# Editing a minibinder against a Prosthecochloris histidine kinase

Target, a histidine kinase from Prosthecochloris (possibly a single domain of it): MKLPPEGSFIMRSLHNPAGRDLAGQEAILLVDADPAIRKITRLLLHSFGYTVATASDGDEALHLVSHTQRPVDMLLTGNLSPCQNGHFLPEQMMLHQHKLKVLYMSEHFIDVLMLPSRIHGPIYFLGKPFTYMELLLKVREVFDEAENQLLRK

Starting minibinder, 74 residues: SSVDVTIKGIRVHGEVTKNPDGTFDVEVTARGLNRKGRPVEVTILLRNLDLDDEDAKLLRKMLIPMAVEMVQNN

Predicted structure:
Amino acid sequence: MKLPPEGSFIMRSLHNPAGRDLAGQEAILLVDADPAIRKITRLLLHSFGYTVATASDGDEALHLVSHTQRPVDMLLTGNLSPCQNGHFLPEQMMLHQHKLKVLYMSEHFIDVLMLPSRIHGPIYFLGKPFTYMELLLKVREVFDEAENQLLRK
Amino acid sequence: SSVDVTIKGIRVHGEVTKNPDGTFDVEVTARGLNRKGRPVEVTILLRNLDLDDEDAKLLRKMLIPMAVEMVQNN
Repeated sequence: MKLPPEGSFIMRSLHNPAGRDLAGQEAILLVDADPAIRKITRLLLHSFGYTVATASDGDEALHLVSHTQRPVDMLLTGNLSPCQNGHFLPEQMMLHQHKLKVLYMSEHFIDVLMLPSRIHGPIYFLGKPFTYMELLLKVREVFDEAENQLLRK
Repeated sequence: SSVDVTIKGIRVHGEVTKNPDGTFDVEVTARGLNRKGRPVEVTILLRNLDLDDEDAKLLRKMLIPMAVEMVQNN
């Protein structure tokens, strides 16, 4: 009996060129001023298993974190401005969660490098514009192999 | 509901299906030649999503270019 030909396969998480599963279950705080970016990015990440909370700026993000008991595994932020108290959101969050991963979304890497940031650990960066695949791959890369991450696109 | 589209010579079929429990399945299948000229078929299936119909259709729209990229780069 001949075996049937190979058919298409179905996967919940995508088969990708690196062989990495794009799904996860980590908690992400997404901060971006653009409501369309927040909705689309949250929808994509949620659909791949992440727990996602959103905020439009650093002050809203601090308010949300102060009123929730859940730890945040990653700050995914397009916000480069200080909060009303003069401090930057990643620094404020790391006071309570010093293993927090911070992934910046920005058009220009130089803007992230020039931040007066005192966060512990490497700087992770995703350059705008990015594809949905680039976003998912970067998020997994930061969680899985983050210790030596230089700025990549 | 379903859509059919061709992008960069790659044929894509997308489906949104409402399950009896009120959740949605979103399926996108892309078929075409990768950058090496070899035939590739990719299926993205996300099941039992706690979304409304509008967001499920938005997700399908978002997955289409992603599936095309997966075929090209496979």

The site combines a largely hydrophobic helical surface of the target (K39 to F48, and Y132 to L136) with a nearby strand (S8 to S13). The binder presents its first helix, its fourth strand and the loop between them. All complexes are computer models, and all outcomes are predictions rather than measurements. Each design is compared with the template, the best design so far, which is initially the starting sequence.

## Design 1

E41->R/L59->I/E69->N is predicted to impair binding severely, and no reliable pose emerges. In the template, binder E41 grazes target F9, L59 rests on target L43 and S47, and E69 lies against target M133. The charge reversal, the β-branched helix residue and the shorter side chain at 69 could each contribute. The edits are discarded.

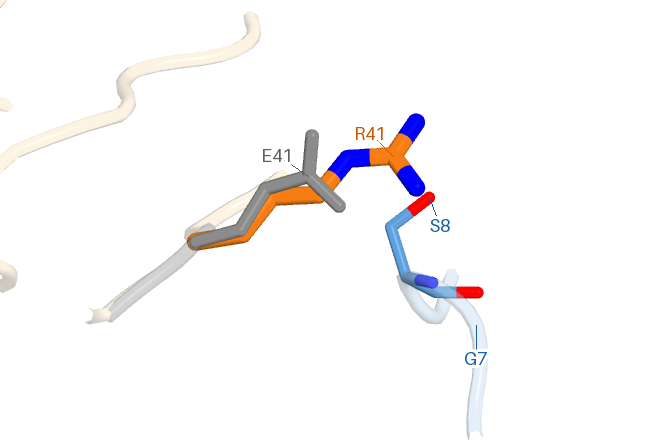
E41->R overlaid on the template pose near target G7 and S8, with the old side chain gray, the new one orange and target residues blue. Throughout, dashed lines are the polar contacts of just the one model drawn; the discussion ignores those that don't recur across predictions.

## Design 2

L45->I/M62->I leaves predicted affinity about the same. Binder position 45 gives up faint contacts with target I10 and M11. Where binder M62 reaches target I40, L43, L44 and Y132, the shorter isoleucine keeps only I40 and Y132. A compact hydrophobic residue seems adequate here, but the template is unchanged.

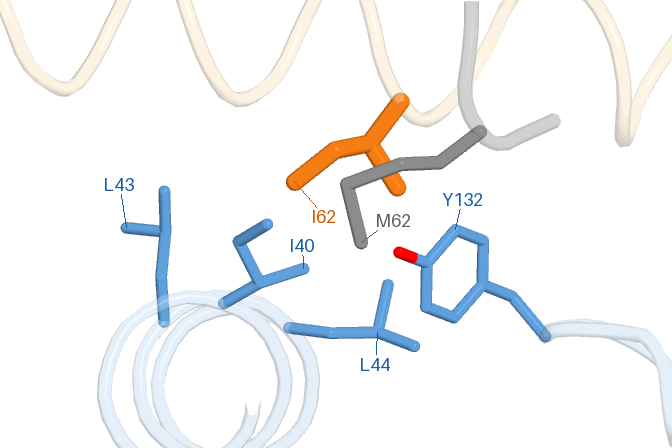
M62->I with target I40, L43, L44 and Y132.

## Design 3

With L49->A/D55->N/N73->S, the modelled interface deteriorates sharply and has no dependable pose. Alanine removes most of the side chain that meets target S47, and asparagine lacks the charge for binder D55's salt bridge to target K39. Binder N73 has no stable contact to lose, so the first two edits are the likelier causes. None is kept.

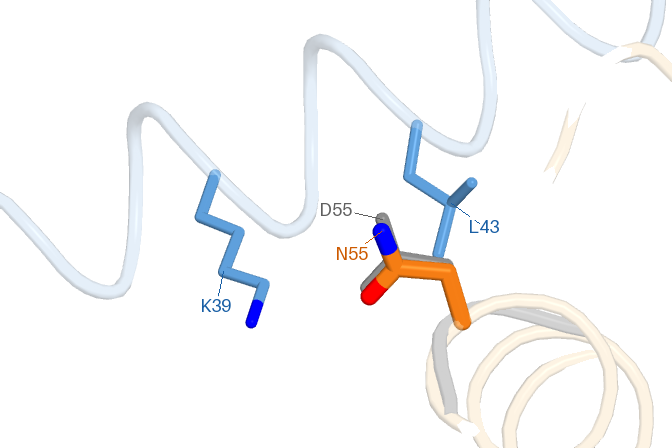
D55->N overlaid on the template pose beside target K39 and L43.

## Design 4

L45->I/M62->I/P65->D is predicted to improve binding and becomes the template. The pose shifts: binder I45 and E41 form backbone hydrogen bonds with target I10 and L14, while binder P39 and V40 engage target H15. Binder I62 covers target I40 and Y132, and M66 leaves target F48.

Only P65->D separates this design from design 2, so it accounts for the gain in this background. Yet the aspartate only brushes target Y132, where proline has no lasting contact. The benefit may be indirect, since removing a proline restores a backbone NH and could relax the helix.

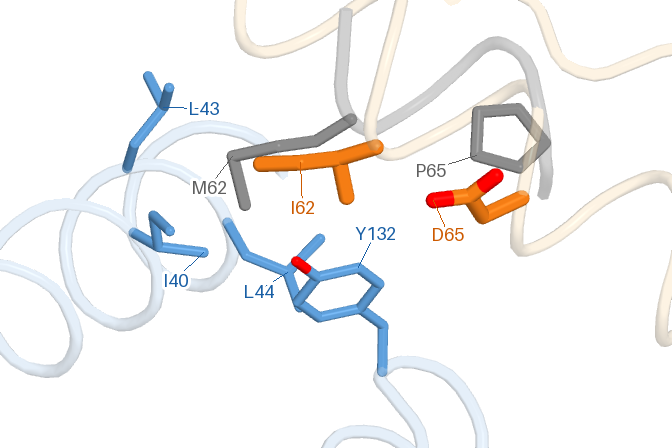
M62->I and P65->D with target I40, L43, L44 and Y132.

## Design 5

Predicted affinity is much lower for E54->D/I62->Y, which yields no trustworthy pose and is dropped. Aspartate shortens the reach of binder E54, which forms a salt bridge with target K39. Tyrosine brings a large ring and a hydroxyl to the spot against target I40 and Y132. Crowding is plausible, as methionine and isoleucine both fit, but neither edit is tested alone.

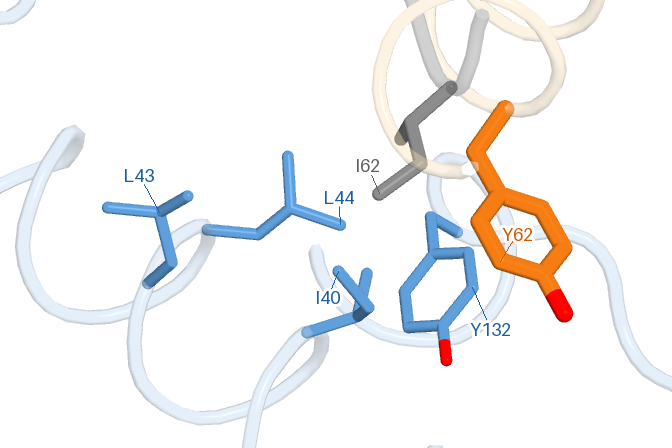
I62->Y with target I40, L43, L44 and Y132.

## Design 6

E41->W is predicted to be harmless, without displacing the template. The binder shifts, and position 41 trades its packing and backbone bond with target L14 for contact with target P4. Bonds to target R12 and H15 also disappear, while binder L46 gains target S47. New packing may offset the lost strand pairing.

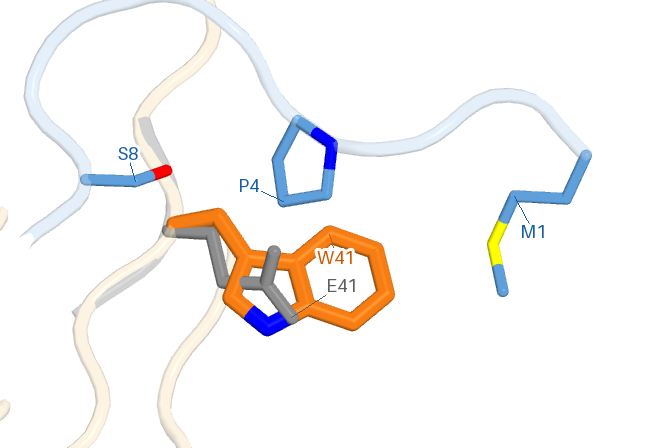
E41->W near target M1, P4 and S8, with the old binder overlaid on the new pose.

## Design 7

R47->K/M66->W is far inferior by the score, with no credible pose, and is not retained. Binder R47 bonds to target S8 through its backbone, which lysine could also do. Binder M66 packs against target Y132 and L136, where a rigid indole may not fit as a flexible methionine does. The tryptophan is therefore the stronger suspect.

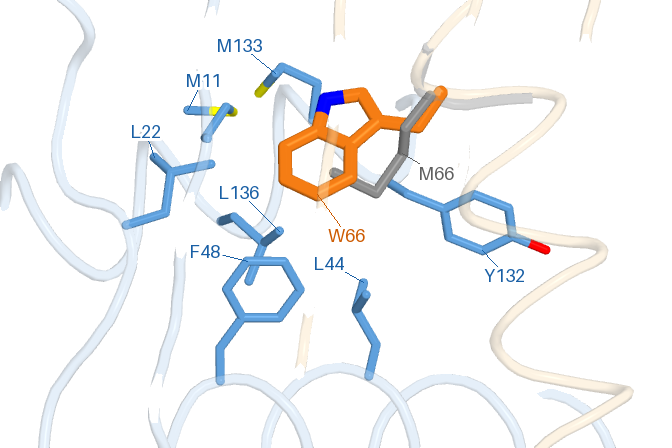
M66->W overlaid on the template pose among target F48, Y132, M133 and L136.

## Design 8

T43->S makes no appreciable difference to predicted binding, and the template stays. Binder position 43 loses its backbone bond to target R12 and only skims target S13 and H15. The neighbouring bonds to target I10 and L14 go too. Serine favors strands less than threonine does, but the neutral result suggests that this particular pairing contributes little.

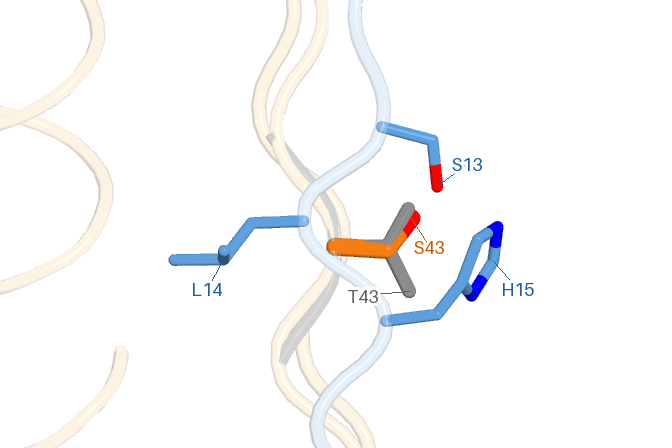
T43->S near target S13, L14 and H15, with the old binder overlaid on the new pose.

## Design 9

L58->F/L59->N/I62->V is predicted to be very harmful, and the binder finds no reliable pose. The three original residues together cover target I40, L43, S47 and Y132. The edits make one bulkier, one polar and one smaller, probably spoiling a continuous hydrophobic face, although their shares cannot be separated. All are discarded.

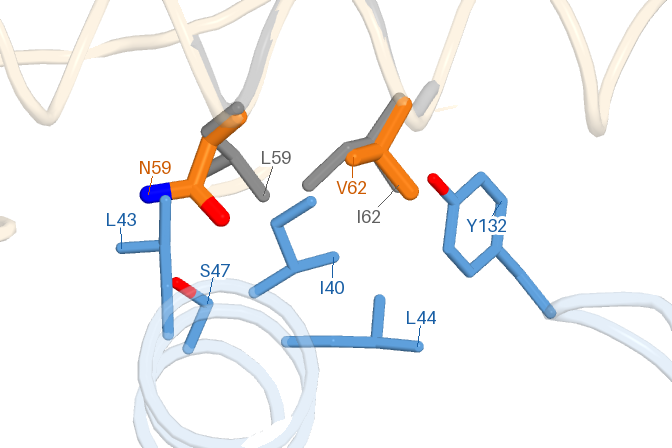
I62->V and L59->N overlaid on the template pose with target I40, L43, L44, S47 and Y132.

## Design 10

The modelled interface deteriorates greatly with L49->F/L58->V/E69->S, which has no dependable pose and is set aside. Phenylalanine adds bulk where binder L49 meets target S47, and valine shortens binder L58's reach to target L43. Serine may be too short to reproduce binder E69's hydrogen bond with target T131. Any relief from removing an acid near target E134 appears insufficient.

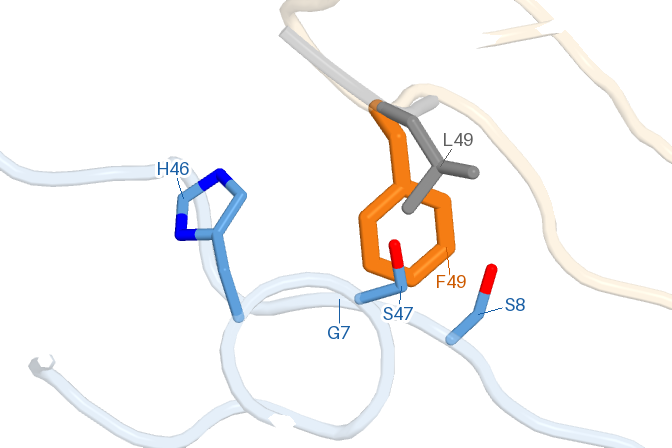
L49->F overlaid on the template pose near target H46 and S47.

## Design 11

L59->E is predicted to impair binding and leaves the pose uncertain, so the template stands. Binder L59 lies against target L43 and S47, where a carboxylate would probably shed water without finding a compensating charge. This single edit indicates that the leucine matters, consistent with the earlier multi-edit designs that replace it.

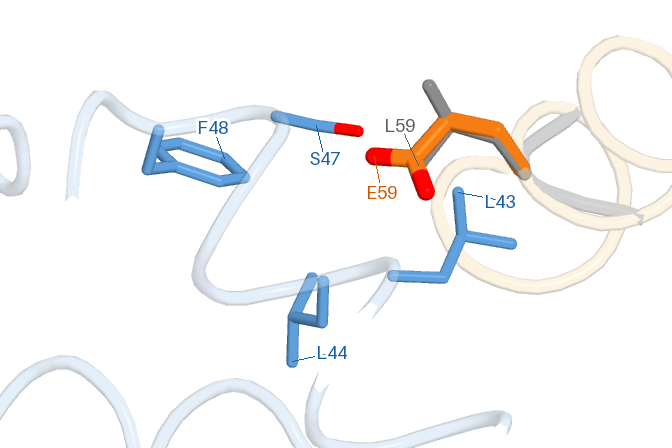
L59->E overlaid on the template pose with target L43, L44, S47 and F48.

## Design 12

P39->F/L59->K/M70->L has far lower predicted affinity and no convincing pose. In the template, binder P39 makes a backbone bond to target H15, and M70 packs against target M11 and M133. Lysine places the opposite charge from design 11 against target L43 and S47. Position 59 may simply need leucine's nonpolar shape, though the other edits could add to the loss. Nothing carries forward.

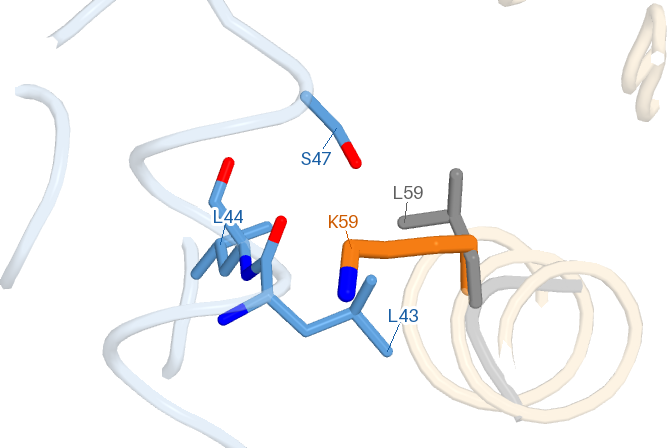
L59->K overlaid on the template pose with target L43, L44 and S47.

## Design 13

L46->F/R47->Y is inferior by the score and is not adopted. Binder F46 keeps target F9 but exchanges target F48 for L43, L44 and S47. Binder Y47 retains the backbone bond to target S8 and adds packing on target I10. As the pose shifts, binder D55 and L58 leave target L43, and E41 loses its bond to target L14. The rings seem to gain contacts by displacing others.

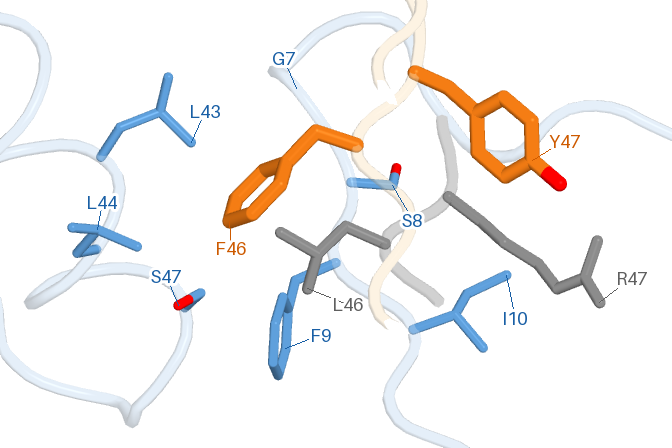
L46->F and R47->Y with target S8, F9, I10, L43, L44 and S47.

## Design 14

The modelled interface improves with E41->N/R47->E, the new template. Binder position 41 moves from target L14 to form backbone bonds with target G7 and F9 and pack against S8. Binder position 47 leaves target S8 and lightly touches S13 and H15. Binder T43 now pairs with target F9 and M11 instead of R12, and V40 moves from target H15 to F9.

This pattern implies that the strand pairing switches from antiparallel to parallel. The new arrangement may explain the gain, but neither edit can be credited alone.

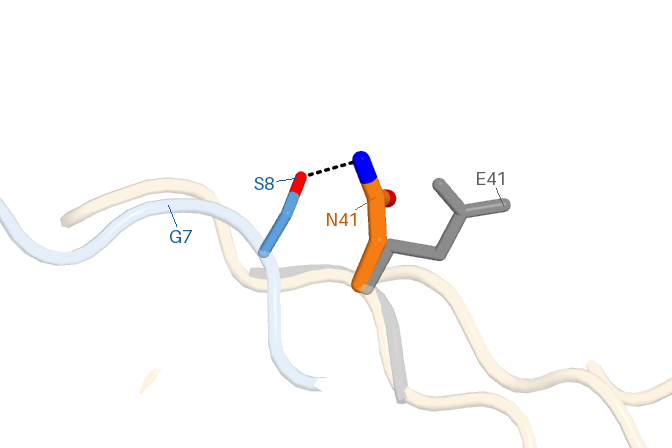
E41->N near target G7 and S8, with the old binder overlaid on the new pose.

## Design 15

Predicted affinity is essentially unchanged by M70->F, which is not carried forward. Binder M70 spans target M11 and M133, whereas the ring packs against target F9. Binder N74 loses F9, and I45 loses its backbone bond to target S13. The aromatic contact may roughly compensate.

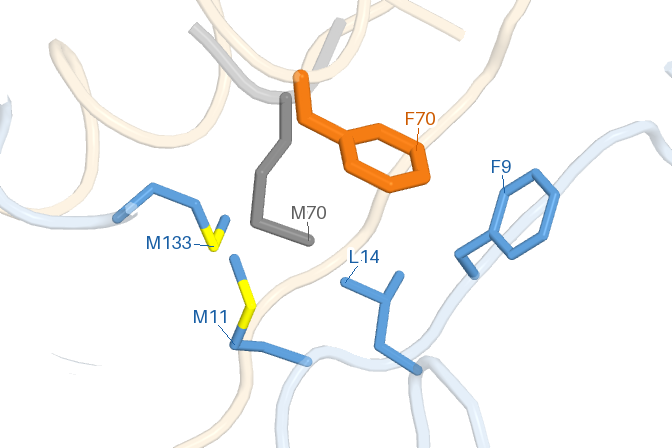
M70->F with target F9, M11, L14 and M133.

## Design 16

V42->F is predicted to be harmful, leaving the template in place. Binder V42 only grazes target F9, while phenylalanine reaches target M11. Binder M70 then loses M11, and the bond from binder I45 to target S13 disappears. The ring appears to compete for surface that the binder already covers.

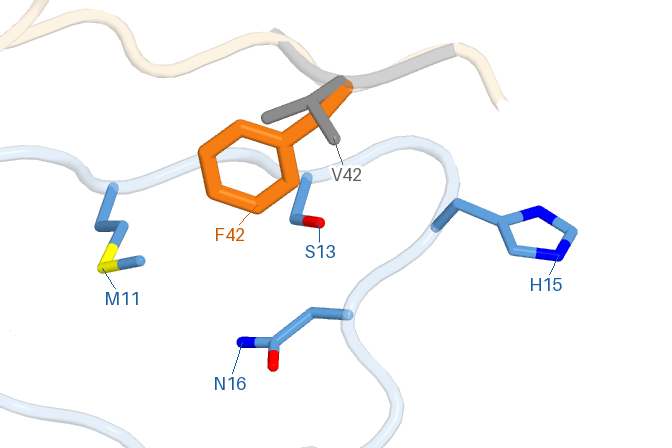
V42->F near target M11, S13 and H15, with the old binder overlaid on the new pose.

## Design 17

L46->H is predicted to be helpful and becomes the template. Like the leucine, binder H46 packs against target F48, but it also rests on target S47 and hydrogen bonds to that residue's side chain and backbone. Binder I62 gains target L43 and L44, and M66 regains target F48. These changes seem to outweigh binder L51 and L59 leaving target L43 and E69 losing its bond to target T131. Histidine probably suits this spot by combining a flat packing surface with polar nitrogens.

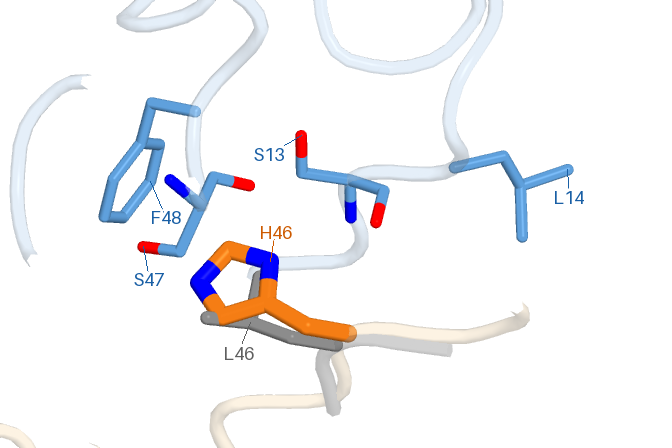
L46->H with target S13, L14, S47 and F48.

## Design 18

R38->Q/I44->R lowers predicted affinity and is dropped. Binder position 38 makes no stable contact in either form. Binder R44 keeps isoleucine's contact with target M11 and extends to F48, and E69 recovers its bond to target T131. However, binder H46 loses a bond to target S47, and I62 leaves target L43 and L44. A long, charged side chain may unsettle this hydrophobic junction.

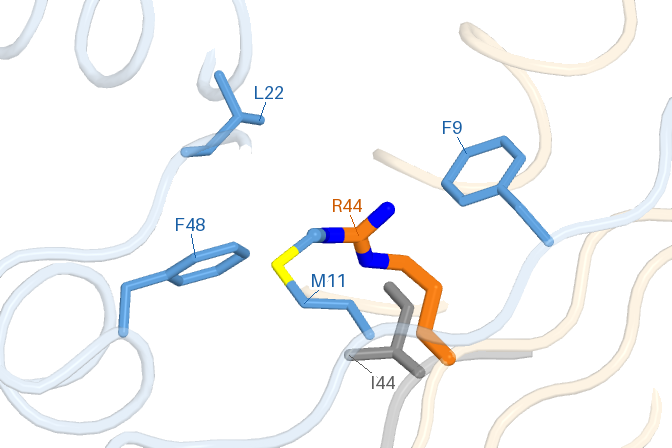
I44->R with target F9, M11, L22 and F48.

## Design 19

L49->I/L51->A/N74->I is predicted to impair binding greatly, and the template is retained. Binder positions 49 and 74 still touch target S47 and F9, respectively, but A51 loses the leucine's packing on target H46. Binder H46 loses a bond to target S47, and binder E69 switches its hydrogen bond from target Y132 to T131. Weaker loop packing may contribute, although these modest changes do not fully explain so large a drop.

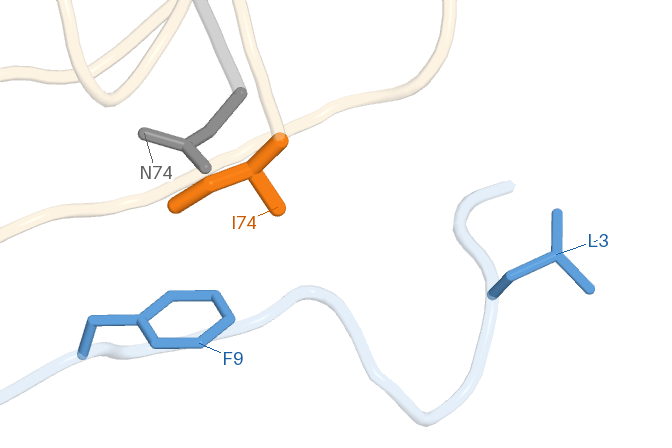
N74->I with target L3 and F9.

## The final design

Design 17 is the best overall, far superior to the start by the score, and its interface is modelled with confidence. It carries E41->N/L45->I/L46->H/R47->E/M62->I/P65->D.

Final sequence: SSVDVTIKGIRVHGEVTKNPDGTFDVEVTARGLNRKGRPVNVTIIHENLDLDDEDAKLLRKILIDMAVEMVQNN

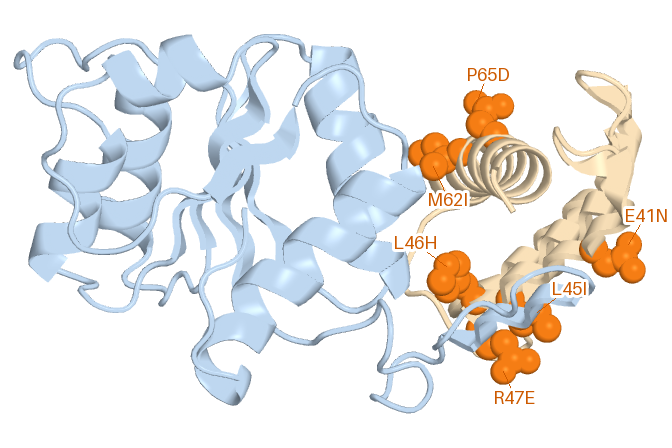
The final complex, with the target pale blue, the binder pale orange and side chains that differ from the start as orange spheres.

## What the target wants

The predictions favor a binder that pairs with the target's strand while covering its helical surface. Binder N41, T43 and I45 supply backbone bonds along target G7 to S13, and V40, V42 and I44 pack against target F9 and M11. At the junction, binder position 46 favors histidine, which can both contact target F48 and hydrogen bond to S47.

On the binder helix, the models favor medium-sized hydrophobic residues: L58 against target K39 and L43, L59 against S47, I62 against I40, L43, L44 and Y132, and M66 against F48, Y132 and L136. Binder position 70 accepts methionine or phenylalanine, and 65 does better with aspartate than proline. At the edges, binder D55 pairs with target K39, E69 bonds to the backbone of target Y132, and L49 and L51 cover target S47 and H46.

The clearest predicted liabilities in the binder are glutamate at 59 and phenylalanine at 42. Designs with several edits also caution, less conclusively, against large rings at 58, 62 and 66, arginine at 44, trimming the loop leucines and neutralizing D55.